The starting design is a nanobody of 119 residues, modelled against a patch of helices and loops on an XRE family transcriptional regulator.

Target: MKSNEFLGRLKSMGKNVDWLESQMNESGEQVSRSAIYKKLRGESEFTAQQIKVISKVMNFTNDEMLDIFFEELVS

Starting binder: QVQLQESGGGLVQAGGSLRLSCAASGYISSIFIMGWYRQAPGKEREFVAAIADGVLTSYADSVKGRFTISRDNAKNTVYLQMNSLKPEDTAVYYCAAVTFEGSGYTTYWGQGTQVTVSS

Nothing here is measured: structures and outcomes alike are computed. Residues are numbered sequentially along each chain, not by an antibody scheme.

The binder's CDR1 loop sets Phe32 against target Ala48, Ile51 and Phe70, and Ile33 against Phe70 and Leu73. CDR2 meets the polar target residues Lys52, Asn62 and Asp63, while CDR3 runs along target Glu45 to Ala48 and reaches Phe70 and Leu73. From the framework, Tyr37, Phe47 and Lys64 meet target Leu73, Val74 and Asp63, respectively. Each candidate makes one replacement in the best design so far and is compared with it.

Does the binder bind the target better with Ser58→Ala?

Prediction: No, worse. Ser58 in CDR2 lies against target Asn62 and Asp63 and hydrogen bonds to the latter. Alanine lacks the hydroxyl, a plausible cause, though the candidate cannot be placed reliably.

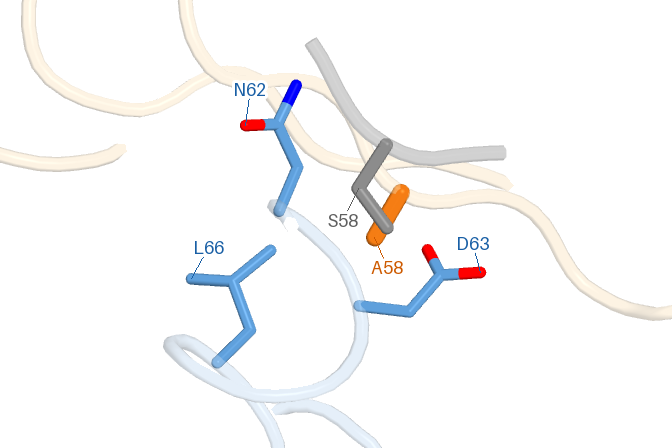
Ser58→Ala, with the old side chain gray, the new one orange, and target Asn62, Asp63 and Leu66 blue. These views use one predicted model apiece and draw its polar contacts as dashes; the text goes by what most predictions agree on, which may be fewer bonds.

Is Phe100→Val worth synthesizing for tighter binding?

Prediction: No, it probably binds far worse. Phe100 in CDR3 rests on target Thr47. Valine may be too short to fill that space, but its contacts are uncertain.

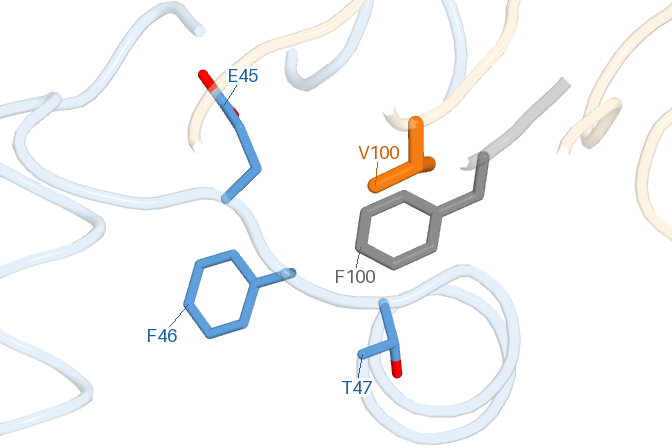
Phe100→Val beside target Glu45, Phe46 and Thr47.

What about Phe32→Ser: worth it?

Prediction: Probably not; binding is expected to fall. No dependable pose emerges. A small polar serine presumably cannot cover target Ala48, Ile51 and Phe70 as the hydrophobic ring does.

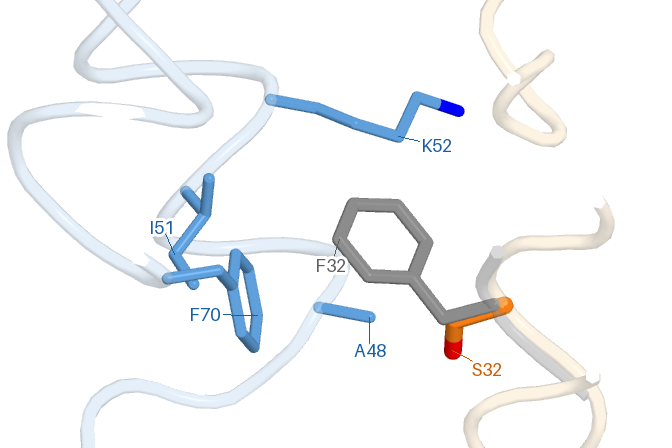
Phe32→Ser laid onto the earlier pose, with target Ala48, Ile51, Lys52 and Phe70.

Does Thr57→His make a weaker or stronger partner?

Prediction: Weaker, it appears. Thr57 in CDR2 hydrogen bonds to target Asn62 through its backbone, which histidine could also do. With the new arrangement unresolved, the contacts offer no explanation.

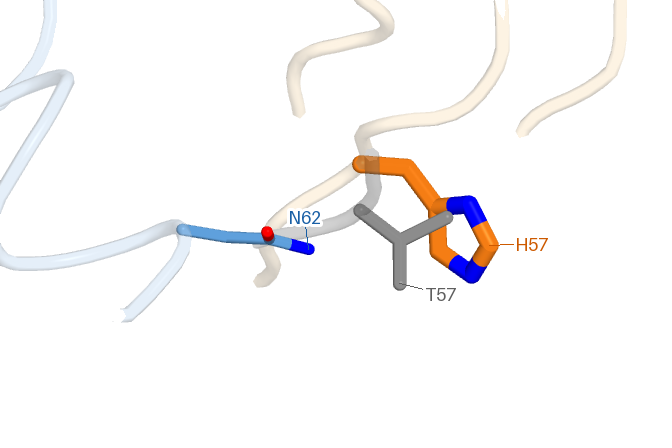
Thr57→His beside target Asn62.

What is the expected effect of Asp53→Thr?

Prediction: Diminished binding. Asp53 in CDR2 forms a salt bridge with target Lys52. The candidate's placement is uncertain, but neutral threonine cannot pair charges with lysine, which likely accounts for the loss.

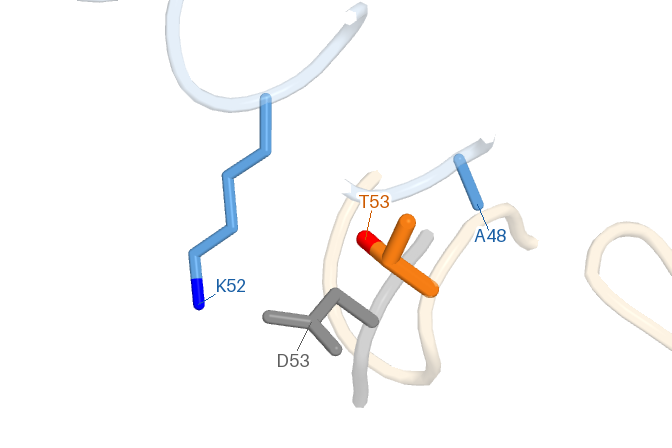
Asp53→Thr with target Ala48 and Lys52.

How would Ala52→Ile change engagement with the target?

Prediction: It strengthens engagement. Ala52 in CDR2 only grazes target Met65, whereas isoleucine settles against Met65 and Leu66, two hydrophobic helix residues. Binder Phe47 also gains target Leu66, and Phe100 gains Ala48 and Phe70.

In exchange, binder Phe32 leaves target Ile51, and Tyr105 loses its hydrogen bonds to the backbone of target Phe46 and Ala48. The added nonpolar packing seems to outweigh these losses, and Ile52 is carried forward.

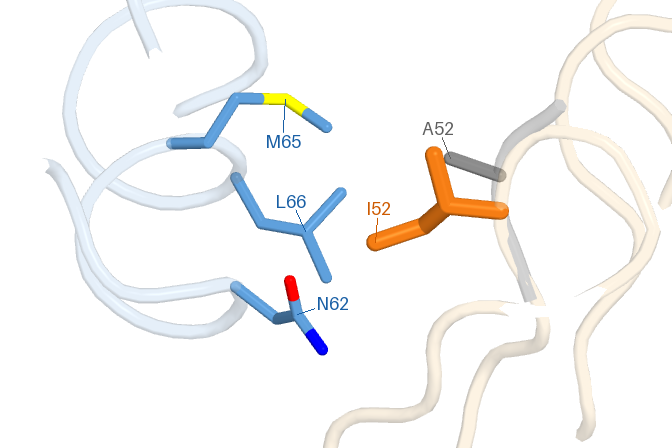
Ala52→Ile with target Asn62, Met65 and Leu66.

Does Thr57→Ser improve binding?

Prediction: No, it makes it worse. Serine keeps the backbone hydrogen bond to target Asn62, so the contacts do not show why. Threonine's branched side chain may help shape the loop.

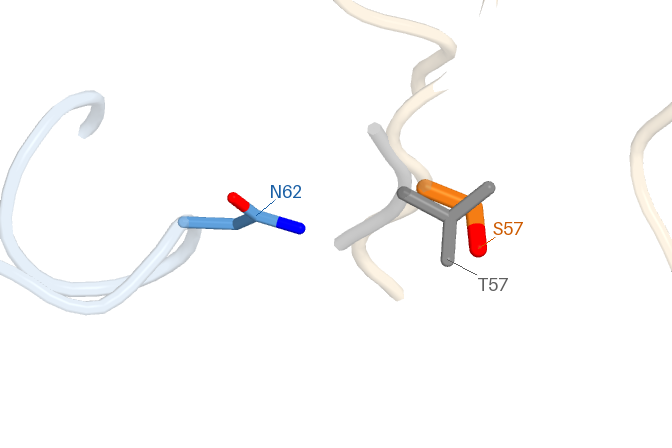
Thr57→Ser beside target Asn62.

If the goal is tighter binding, is Ser103→Asp worth making?

Prediction: Probably not; binding looks unchanged. Either residue at this CDR3 position only brushes target Glu45, perhaps too lightly for the added charge to matter. Ser103 stays.

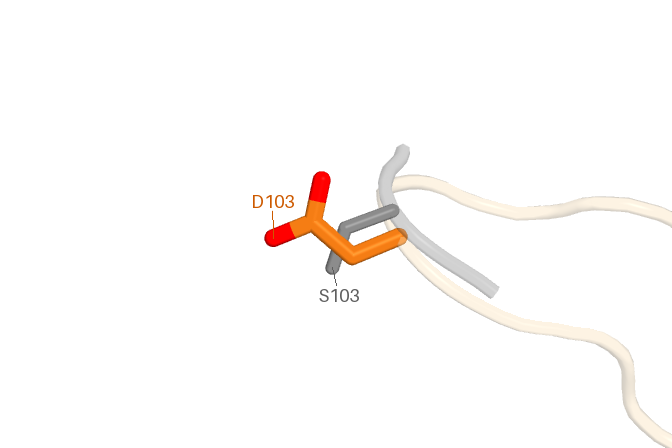
Ser103→Asp, with no target residue close enough to draw.

Would Tyr105→Gln pay off?

Prediction: Probably not; binding should drop. Tyr105 in CDR3 now lies against target Phe70 and Glu72, hydrogen bonding to Glu72. Glutamine keeps Phe70 but trades Glu72 for Glu45, bonding to it through both backbone and side chain. Those polar links apparently cannot make up for a broad aromatic face.

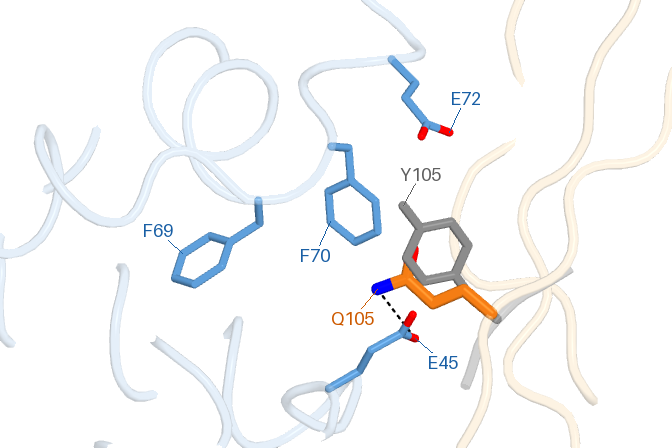
Tyr105→Gln with target Glu45, Phe69, Phe70 and Glu72.

Is the Phe100→Leu candidate a weaker or stronger partner?

Prediction: Weaker, it seems. Phe100 now spans target Thr47, Ala48, Ile51 and Phe70, while leucine meets only Glu45. Binder Phe32 swaps target Lys52 for Ile51 and Tyr105 regains its bond to Phe46, but binder Phe47 and Leu56 lose Leu66 and Asn62, respectively. Hydrophobicity alone looks insufficient at position 100.

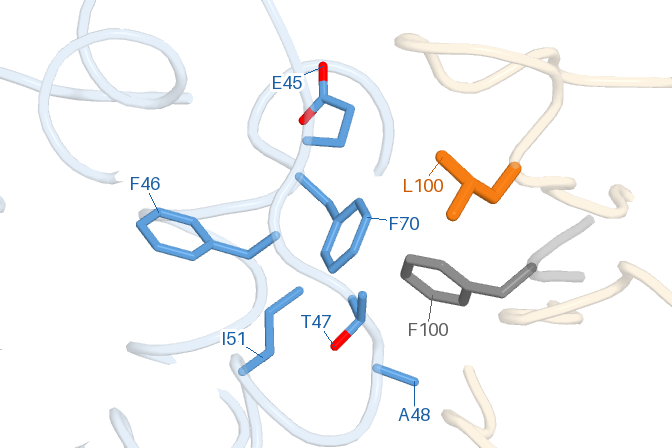
Phe100→Leu with target Glu45 to Ala48, Ile51 and Phe70.

What should we expect from Ile33→Val?

Prediction: Essentially no effect on binding. The shorter side chain exchanges target Phe70 for Leu66 and Leu73. Among other shifts, binder Thr107 takes over from Tyr105 in hydrogen bonding to target Glu72. The trades appear to balance, and Ile33 stays.

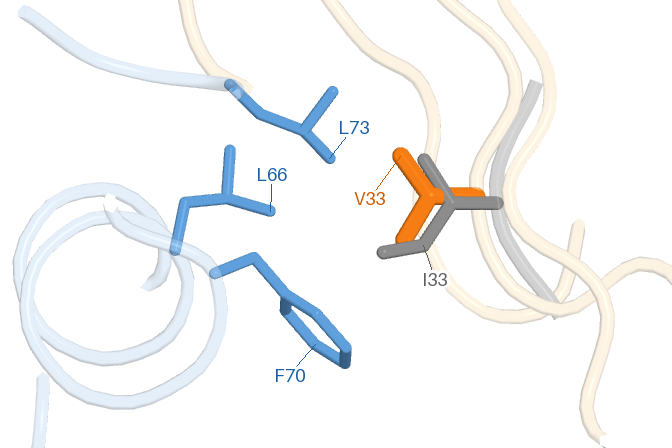
Ile33→Val with target Leu66, Phe70 and Leu73.

How would Phe100→Trp alter the binder's hold?

Prediction: It strengthens the hold. Tryptophan keeps target Thr47 and gives up Ala48, Ile51 and Phe70 to lie along the loop at Glu45 and Phe46. Binder Phe32 recovers target Ile51, though Phe47 loses Leu66. Binder Tyr105 drops its bond to Glu72 and again bonds to the backbone of Phe46 and Ala48.

Taken with valine and leucine, this suggests that the target loop suits a large, flat ring. Trp100 joins Ile52 in the best design so far.

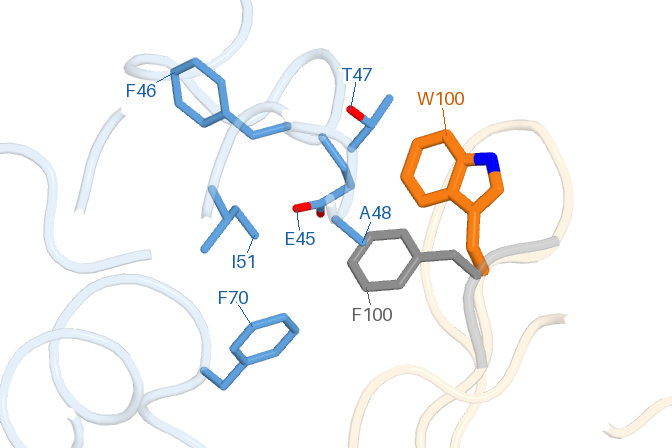
Phe100→Trp with target Glu45 to Ala48, Ile51 and Phe70.

With Ile52 and Trp100 in place, does Thr57→His bind better?

Prediction: No, worse. This time the backbone bond to target Asn62 is seen to persist, leaving the loss unexplained by contacts. Histidine and serine both lack threonine's branch next to the backbone, which may be what matters.

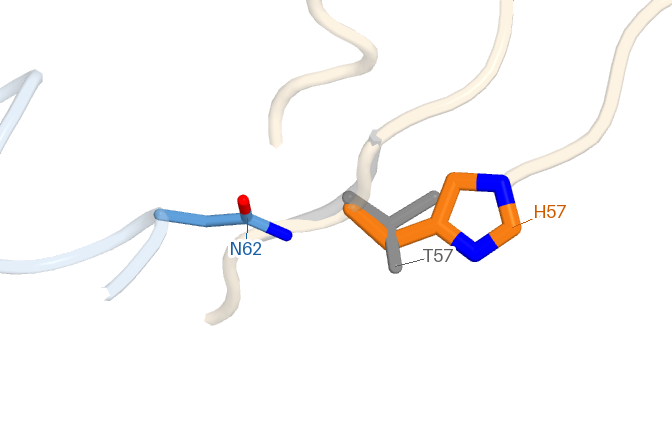
Thr57→His in the later design, beside target Asn62.

Is Tyr105→Trp worth synthesizing for a tighter complex?

Prediction: Yes, likely worth it. Tryptophan retains tyrosine's contacts with target Glu45, Ile51 and Phe70 and the hydrogen bond to the Phe46 backbone. It adds packing against Thr47 and Ala48 and a bond from its own backbone to Glu45. The bond to Ala48 goes, as does binder Phe32's contact with Ile51.

The larger ring probably helps by covering more surface while still donating a hydrogen bond. Trp105 is kept.

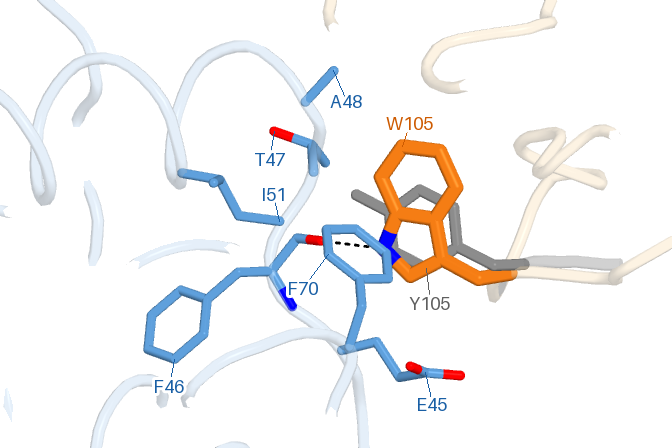
Tyr105→Trp with target Glu45 to Ala48, Ile51 and Phe70.

And Ser58→Leu: worth a try?

Prediction: Probably not; binding is expected to fall sharply. Leucine presses against target Asp63 and Leu66, and binder Ile33 also gains Leu66, but serine's hydrogen bond to Asp63 disappears. As with alanine, the carboxylate loses a polar partner, and crowding it with hydrocarbon may add to the cost.

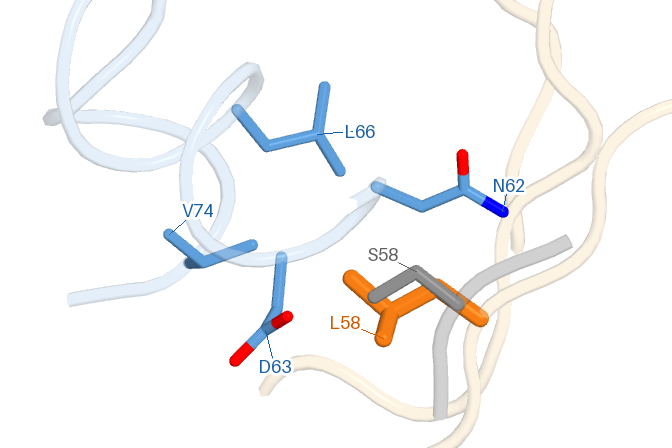
Ser58→Leu with target Asn62, Asp63, Leu66 and Val74.

Does Tyr59→Phe give a weaker or stronger partner?

Prediction: Apparently neither. Both rings at this CDR2 position make only glancing contact with target Asp63, so the hydroxyl seems to contribute little. Tyr59 stays.

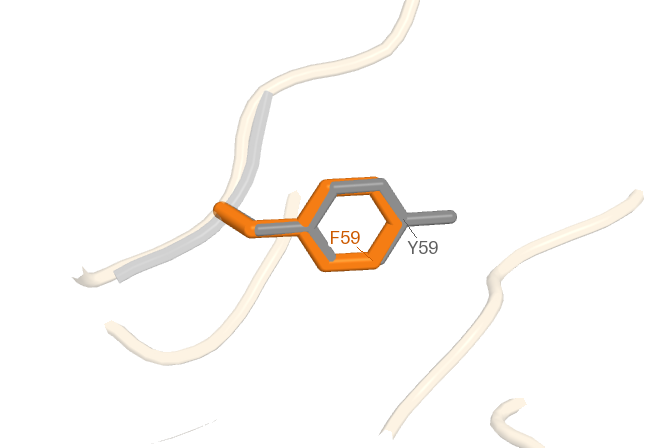
Tyr59→Phe, with no target residue near enough to show.

What effect is Phe32→Val expected to have?

Prediction: Greatly diminished binding. Phe32 now touches target Ala48, Lys52, Met65 and Phe70. Valine reaches only Ala48, and binder Trp105 loses its backbone bond to target Glu45. Like serine, valine is presumably too small to bridge these parts of the target.

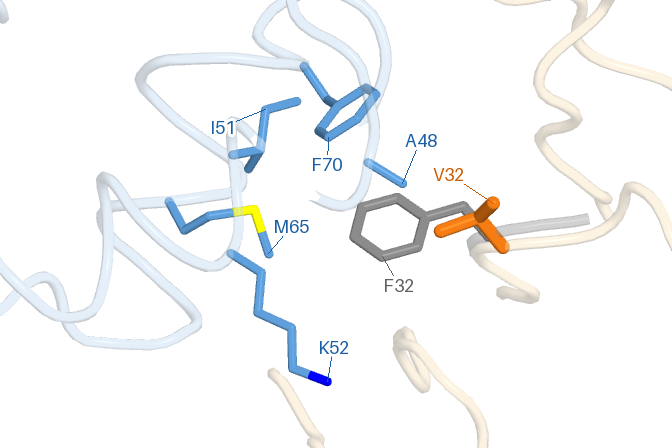
Phe32→Val with target Ala48, Ile51, Lys52, Met65 and Phe70.

The best design overall is Ala52→Ile + Phe100→Trp + Tyr105→Trp. It is predicted to bind far better than the start, and its interface is modelled with confidence.

Final binder: QVQLQESGGGLVQAGGSLRLSCAASGYISSIFIMGWYRQAPGKEREFVAAIIDGVLTSYADSVKGRFTISRDNAKNTVYLQMNSLKPEDTAVYYCAAVTWEGSGWTTYWGQGTQVTVSS

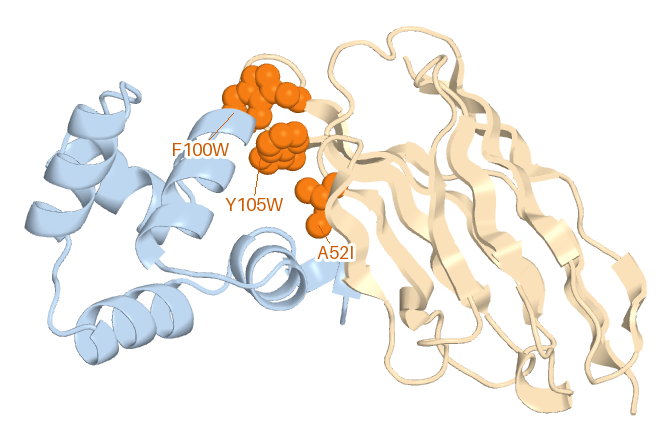
The final complex, with the target pale blue, the binder pale orange and the side chains that differ from the start as orange spheres.

What does this target want from a binder? The predictions favor large aromatic side chains at three binder positions: Phe32 between target Ala48, Lys52, Met65 and Phe70, and Trp100 and Trp105 along the loop from Glu45 to Thr47. At binder position 52, they favor a hydrophobic side chain such as isoleucine, long enough to reach target Met65 and Leu66.

Around this packing, they favor matched polar partners: binder Asp53 for target Lys52, and the Ser58 hydroxyl for Asp63. Threonine is preferred at 57, though the reason is unclear. The replacements tried at 33, 59 and 103 make little difference, and the framework contacts remain untested. The changes to avoid, on these predictions, are trading the key rings for smaller, nonaromatic side chains, removing the charge at 53, and putting a nonpolar residue at 58, even one that adds contacts.